Designing a minibinder for a HicA toxin

This site on a bacterial HicA-family addiction module toxin poses a mixed chemical problem. A helix carrying positively charged side chains lies beside strands and loops where greasy and polar groups mingle. A binder has to cover the greasy parts while offering partners to any polar groups it takes away from water.

Target sequence: MTAKELRHILKAKGCVEVRQNGSHLMVRCGNCPTVIPVHAGEDIGPGLLRKIERQLEPCLGKGWLK

Starting 89-residue minibinder: MREELEKLIKEYISIYERIIANGGKISKEDDKKLVESEDKLMELLPEEVQDRLASAENPYFMLLMAGKSSEELIKALKEIIEILREQLQ

The two are predicted to dock like this:
Amino acid sequence: MTAKELRHILKAKGCVEVRQNGSHLMVRCGNCPTVIPVHAGEDIGPGLLRKIERQLEPCLGKGWLK
Amino acid sequence: MREELEKLIKEYISIYERIIANGGKISKEDDKKLVESEDKLMELLPEEVQDRLASAENPYFMLLMAGKSSEELIKALKEIIEILREQLQ
């Protein structure tokens, strides 16, 4: 899954892109913050993707990325 | 596995120590190094350690993006480093 794909999913779920510092983008889904990497065309690795999924589960629900 | 994890943790600590030396702000070079290593670190860290680390990192990034003082940034960075050092024994 690319960062572009993840950002599209999060936007469709009502999350807001707050601000970016370098390659790190702060996203907020209700009261749940997370930081995602943003590089042109790069895949987000499985470890980081699972961490992001867990961070947003309180606001988006379990398995929201499936 | 253990040796690879400890090497990566030490590299991460070095990056955050350079950020402290830079007044809490991330240089372009260190930004790149963080991005290059963060997925592998998450693959190797236990999930509970990942969650503890995120609880310290998210406040740091919020302060950084809000333009807070170097003192506030450095305080938050030291909490991140402490969690990482606990993993080295």

All structures and outcomes here are computed, not measured in an experiment. Each round mutates the best design so far, called the reference, and is compared with it.

Round 1. The binder's Met42, in helix 2, rests against the target's Gly47, Leu48 and Lys51, while Glu47, in binder helix 3, pairs with target Arg54. Is M42Y/E47D tolerated without loss of affinity? Prediction: yes, and modelled affinity even improves, making this the reference. Tyr42 covers target Gly47 and Lys51, Asp47 keeps the salt bridge, and binder Gln50 settles against Arg54. A broad ring may suit the surface that glycine leaves exposed, though neither mutation is tested alone.

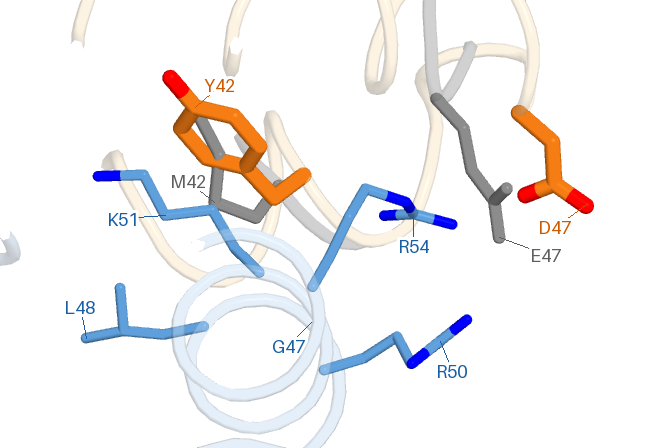
M42Y/E47D near target Gly47, Lys51 and Arg54, with old side chains gray, new ones orange and target residues blue. Only one of the repeated predictions is pictured each time, with dashes for its possible hydrogen bonds; the discussion ignores those that don't recur across predictions.

Round 2. In binder helix 3, Asp51 pairs with target Arg54, and Leu64 makes a backbone hydrogen bond to target Arg19. Is binding worse or better with D51E/L64E? Prediction: worse. Glu51 keeps the salt bridge and Glu64 bonds to target Asn21, but packing against target Gly22, His24 and Arg54 thins elsewhere, perhaps outweighing the gains.

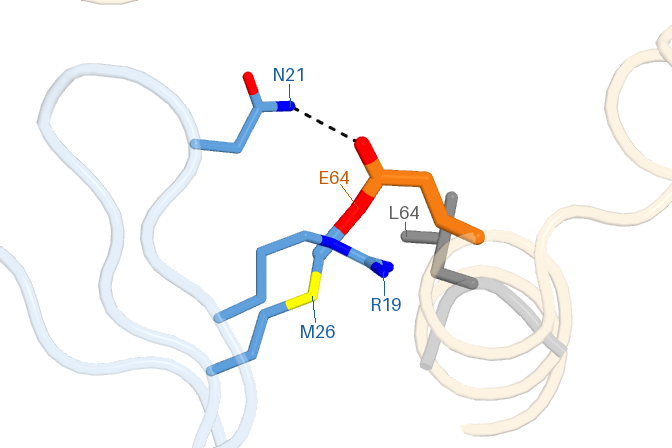
L64E near target Arg19, Asn21 and Met26.

Round 3. Binder Val35 grazes the target's loops, Glu57 engages target Lys51 and Gln55, and binder Phe61 and Met65 lie on the strands. Would V35A/E57Y/F61L/M65D make the binder better? Prediction: probably not; it looks worse. Leu61 keeps the same partners and Asp65 pairs with target Arg19 and Arg28. Losing Glu57's bonds and much of Met65's packing may cost more.

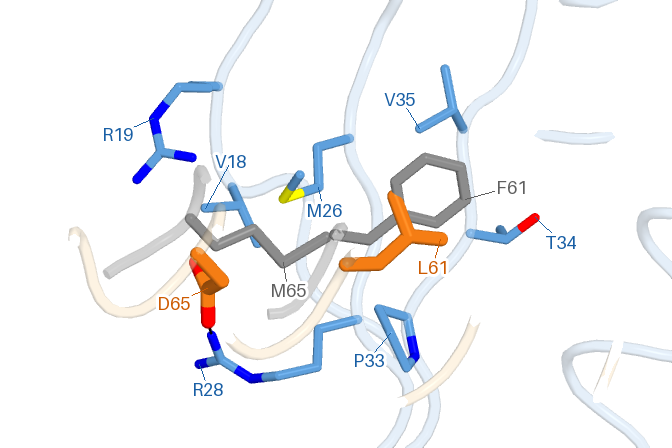
F61L/M65D near target Arg19, Met26, Arg28 and Pro33.

Round 4. Binder Ala54 skims target Arg54 and Gln55, while binder Met62 and Met65 both contact target Arg28 and Pro33. Is A54D/M62Y/M65L expected to keep, gain or lose binding? Prediction: likely to lose binding. Asp54 makes little contact, Tyr62 has no stable partner, and Leu65 retains only target Val18 and Met26. Reduced coverage of the strands is a plausible cause.

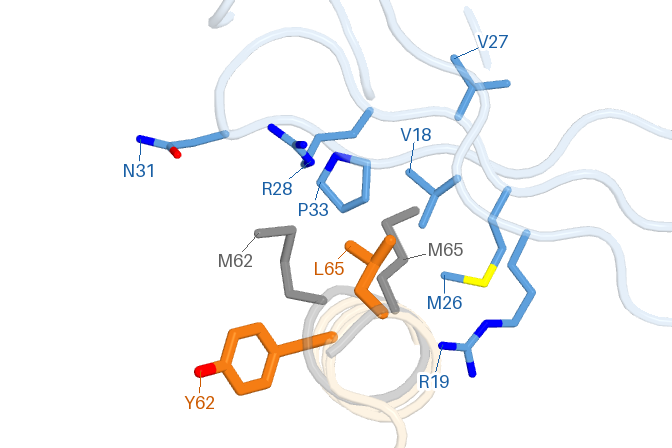
M62Y/M65L near target Val18, Met26, Arg28 and Pro33.

Round 5. In binder helix 2, Glu38 hydrogen-bonds to target His24, and Asp39 to the backbone of target Gly47 and Leu48. Binder Arg85 has no lasting contact. What happens to binding with E38M/D39I/R85K? Prediction: it decreases sharply, and the binder cannot be placed reliably. Replacing hydrogen-bonding acids with greasy side chains may leave the target's polar groups unsatisfied.

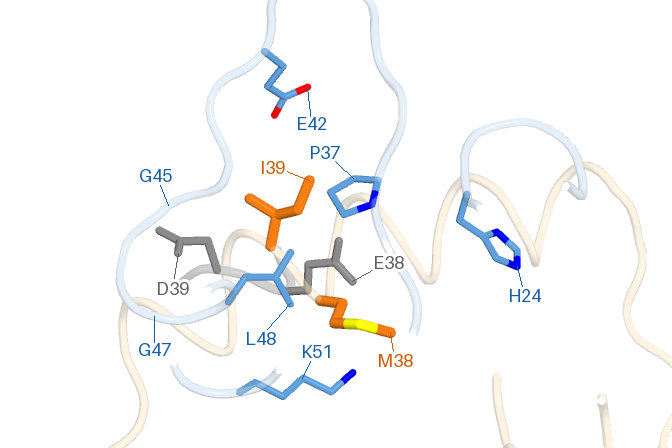
E38M/D39I near target His24, Gly47 and Leu48.

Round 6. Binder Val35 brushes target Ser23, His24 and His39, and binder Asn58 rests on target Pro33. Should we expect V35Q/N58A to leave binding intact, or change it? Prediction: change it, for the worse. Gln35 gains a hydrogen bond to Ser23 and Ala58 still meets Pro33, so the contacts do not explain the decline.

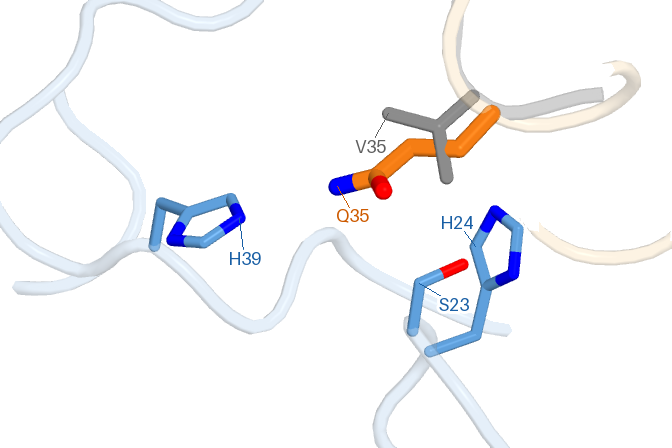
V35Q near target Ser23, His24 and His39.

Round 7. Binder Asp39 bonds to the backbone at the start of the target helix, and binder Asp51 pairs with target Arg54. Is D39K/D51L tolerated without loss of affinity? Prediction: no, modelled affinity drops. The binder shifts, Lys39 pairs with target Glu42, and Leu51 leans on target Lys51 and Arg54. Neither binder position 47 nor 51 now forms a salt bridge with Arg54, which probably hurts.

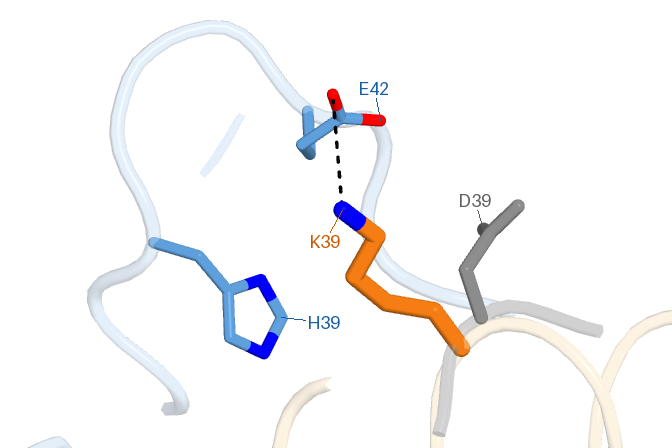
D39K near target His39 and Glu42, with the old binder overlaid on the new pose.

Round 8. Binder Asp39 and Tyr42 meet the target helix around Gly47, binder Met65 covers the strands, and binder Gly67 grazes target Arg19. Is binding worse or better with D39E/Y42F/M65W/G67Q? Prediction: much worse. No dependable complex emerges. Larger side chains may crowd the interface, but no single mutation can be blamed.

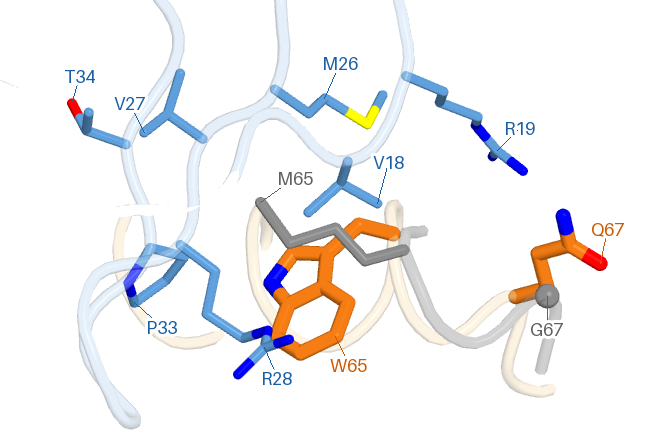
M65W/G67Q near target Val18, Arg19 and Met26.

Round 9. Binder Asp39 holds the backbone of target Gly47 and Leu48, while binder Glu57 bonds to target Lys51 and Gln55. Would D39E/E57D make the binder better? Prediction: probably not; it looks far worse. The binder's placement becomes uncertain. Both charges are conserved, suggesting that side-chain length matters at one or both positions.

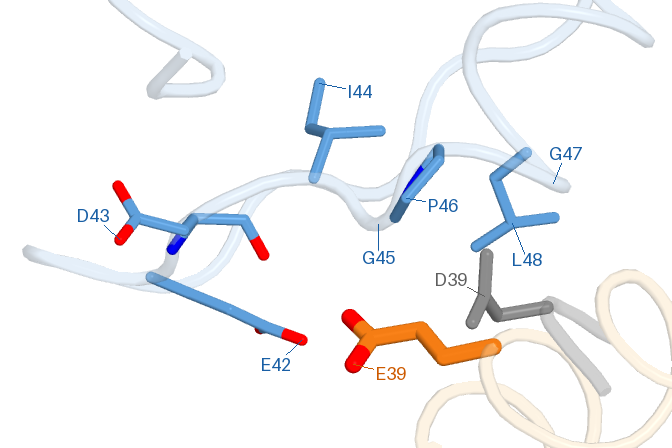
D39E near target Gly45, Gly47 and Leu48.

Round 10. The binder's Asp39 and Asp51 engage the target helix, and its Met62 and Met65 lie across target Arg28 and Pro33. Is D39T/D51E/M62E/M65E expected to keep, gain or lose binding? Prediction: likely to keep it about the same, so the reference stays. Thr39 loses the backbone bonds, while Glu62 meets target Met26 and Glu65 meets target Val18 and Arg19. Added packing against target His24, Pro46 and Leu48 may compensate.

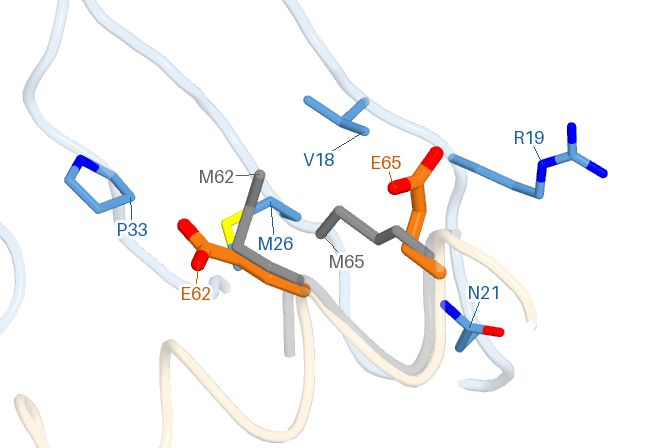
M62E/M65E near target Val18, Arg19 and Met26, with the old binder overlaid on the new pose.

Round 11. Binder Tyr42 covers target Gly47, binder Asp47 and Glu57 pair with target Arg54 and Lys51 respectively, and binder Asn58 meets target Pro33. What happens to binding with Y42G/D47P/E57H/N58D? Prediction: it falls steeply, leaving no trustworthy arrangement. Removing the ring and both salt-bridging acids could explain this, and glycine and proline may also unsettle the binder's helices.

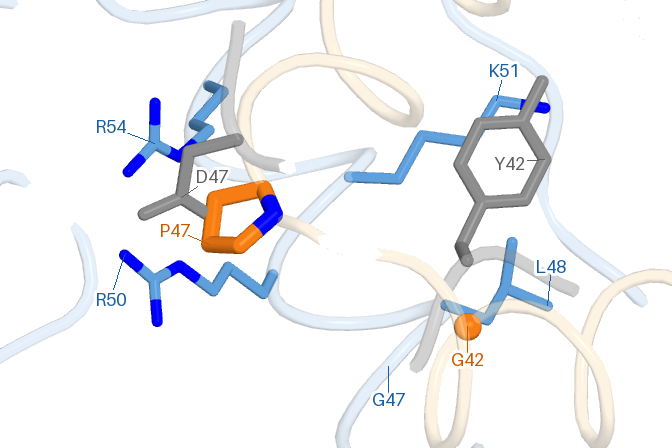
Y42G/D47P near target Gly47, Lys51 and Arg54.

Round 12. In binder helix 3, Ala54 lightly contacts target Arg54 and Gln55, and Asn58 sits against target Pro33. Should A54E/N58I leave binding intact, or change it? Prediction: change it, for the worse. Glu54 gains a salt bridge to Arg54, but Ile58 leaves Pro33, and other contacts with target Arg19 and Arg28 disappear. The loss along the strands may outweigh the gain.

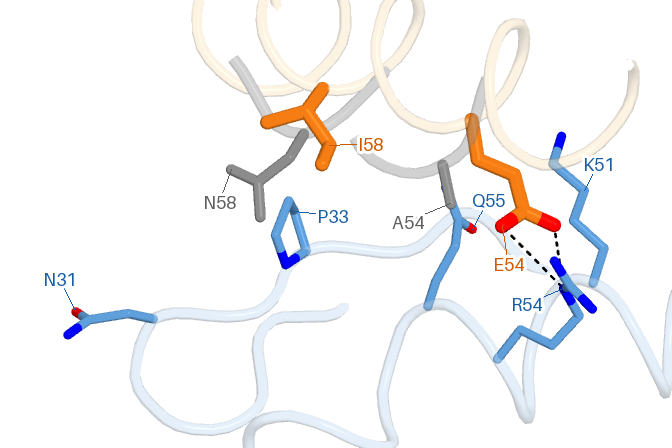
A54E/N58I near target Pro33, Arg54 and Gln55.

Round 13. Binder Asp31 hydrogen-bonds to Ser23 in a target loop, while binder Met62 and Met65 cover the strands. Is D31N/M62F/M65W tolerated without loss of affinity? Prediction: no, the expected loss is large. Without a reliable complex the cause is uncertain, though rigid rings may fit poorly where flexible methionines sit.

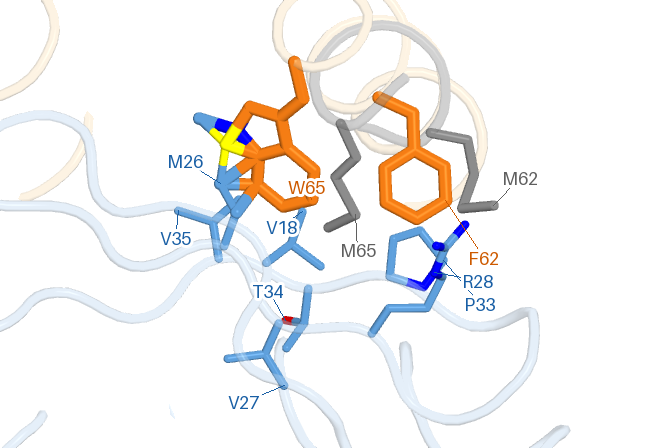
M62F/M65W near target Met26, Arg28 and Pro33.

Round 14. Ile9, in binder helix 1, has no regular target partner. Binder Gln50 leans on target Arg54, and binder Met62 on target Arg28 and Pro33. Is binding worse or better with I9V/Q50S/M62E? Prediction: better, and all three mutations are carried forward. Ser50 and Glu62 only skim the target, and Val9 stays clear. The benefit may be indirect: binder Asp31 and Leu34 gain contacts with target His24, although binder Glu57 loses its bonds.

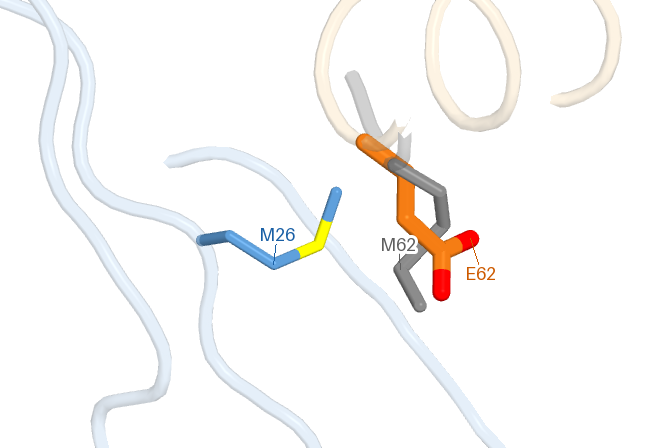
M62E near target Met26, with the old binder overlaid on the new pose.

Round 15. Binder Tyr42 covers the target helix, and binder Asp47 now pairs with target Arg50 and Arg54. Binder Met65 spans target residues from Arg19 to Met26, with neighboring Ala66 brushing Arg19. Would Y42M/D47P/M65S/A66E make the binder better? Prediction: probably not; it looks worse. Met42 loses target Leu48, and Pro47 and Glu66 lack stable partners. Ser65 bonds to target Asn21 but covers less surface. Lost packing and salt bridges probably both contribute.

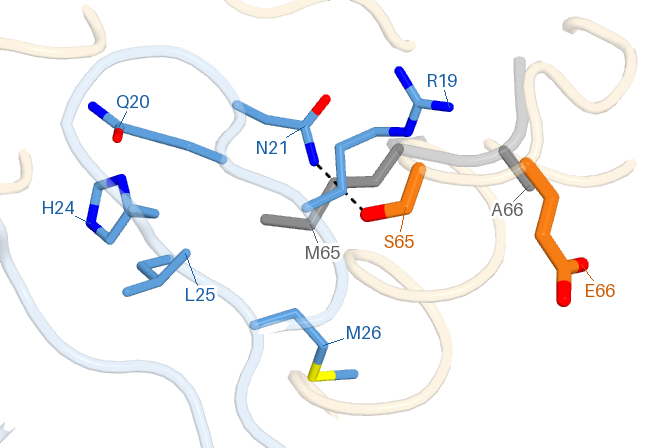
M65S/A66E near target Arg19, Asn21 and Met26.

Round 16. Binder Asp39 bonds to the backbone of target Gly45, Gly47 and Leu48. The binder's Glu43 and Ile26 only graze the target, and its Asp30 has no steady partner. Is I26L/D30N/D39N/E43N expected to keep, gain or lose binding? Prediction: likely to gain binding, so this becomes the reference. Asn39 keeps only the Gly45 bond, while Asn43 meets target Pro46 and bonds to Gly47's backbone. Sharing this site between neutral amides may help, though the contributions of Leu26 and Asn30 cannot be separated out.

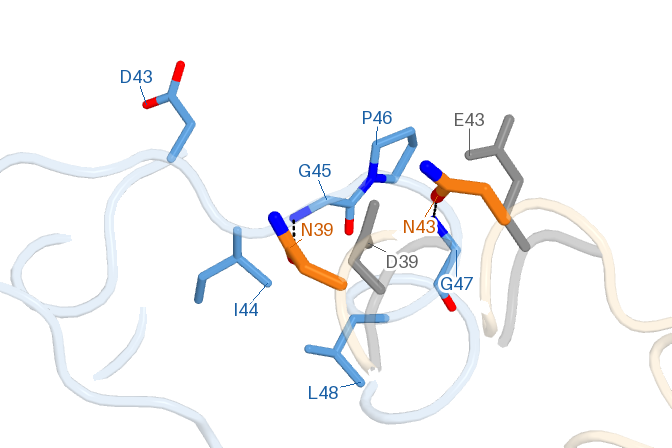
D39N/E43N near target Gly45, Pro46 and Gly47.

Round 17. Binder Glu38 hydrogen-bonds to target His24 and touches target Leu48. The binder's Lys40 has no lasting contact, and its Ser55 skims target Gln55. What happens to binding with E38I/K40R/S55A? Prediction: it decreases greatly. Ile38 keeps Leu48 but cannot bond to His24. That is the likeliest cause, since contacts at the other mutated positions are unchanged.

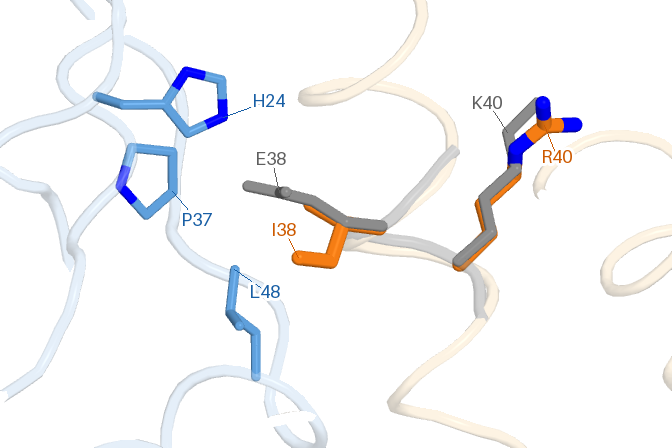
E38I/K40R near target His24, Pro37 and Leu48.

Round 18. Neither Met1, at the binder's tip, nor Glu82, in its helix 4, consistently touches the target. Should M1S/E82A leave binding intact, or change it? Prediction: change it, for the better, and both mutations join the reference. Ser1 and Ala82 also lack steady partners, so the contacts offer no explanation.

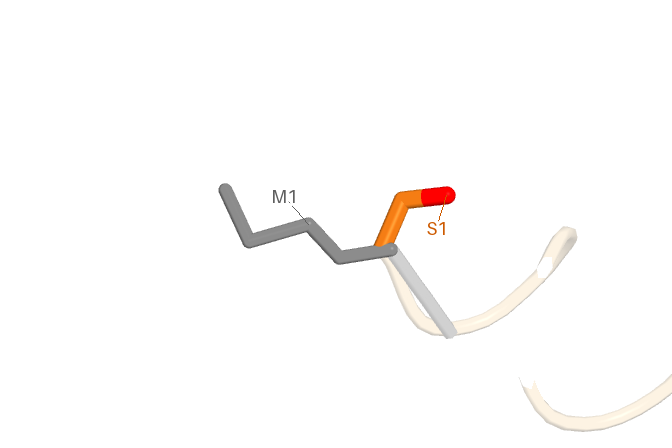
M1S, with no target residue close enough to draw.

Round 19. Binder Asn39 bonds to target Gly45, and binder Tyr42 covers target Gly47, Leu48 and Lys51. Is N39D/Y42M, which restores two starting residues, tolerated without loss of affinity? Prediction: no, modelled affinity falls sharply. Asp39 regains backbone bonds to Gly47 and Leu48, but Met42 loses Leu48 and binder Asn43 leaves target Pro46. Packing here may matter more than extra hydrogen bonds.

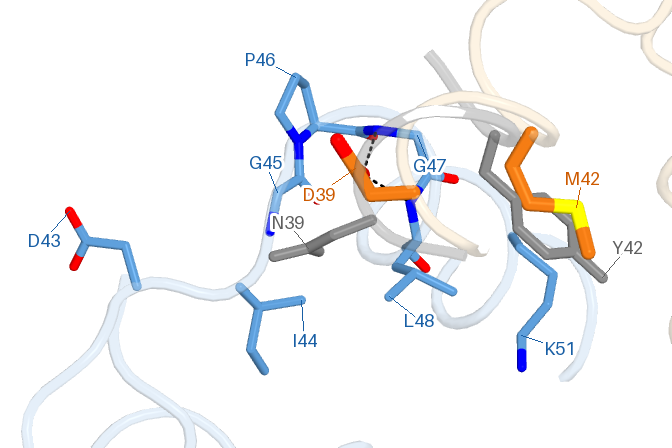
N39D/Y42M near target Gly45, Pro46, Leu48 and Lys51.

The best design overall is the reference from round 18, predicted to be far better than the start and modelled with a confident interface. It carries M1S/I9V/I26L/D30N/D39N/M42Y/E43N/E47D/Q50S/M62E/E82A.

Final sequence: SREELEKLVKEYISIYERIIANGGKLSKENDKKLVESENKLYNLLPDEVSDRLASAENPYFELLMAGKSSEELIKALKEIIAILREQLQ

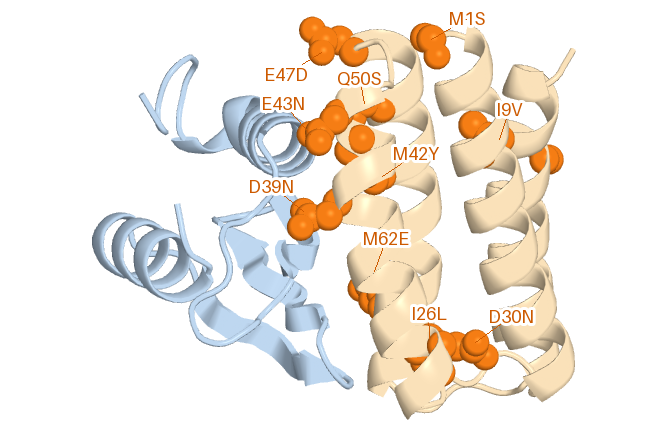
The final complex, with the target pale blue, the binder pale orange and side chains that differ from the start as orange spheres.

What does this target want from a binder? Because mutations come in groups, preferences at single positions are inferences. Around target Ser23 and His24, the predictions favor hydrogen-bonding partners, supplied by binder Asp31 and Glu38, with Leu34 packed alongside. At the start of the target helix, they favor an aromatic Tyr42 on the binder, flanked by the short amides Asn39 and Asn43. Farther along, target Arg50 and Arg54 suit acids, here binder Asp47 and Asp51. Over the strands, hydrophobic cover comes from binder Phe61, Leu64 and the flexible Met65.

The predictions argue against greasy replacements for binder Glu38, against isoleucine, lysine or glutamate at position 39, and against proline at 47 or tryptophan at 65. No variant replacing Met65 improves on its reference, although one with glutamate holds level. Above all, they disfavor adding a salt bridge or hydrogen bond at the expense of the packing already in place.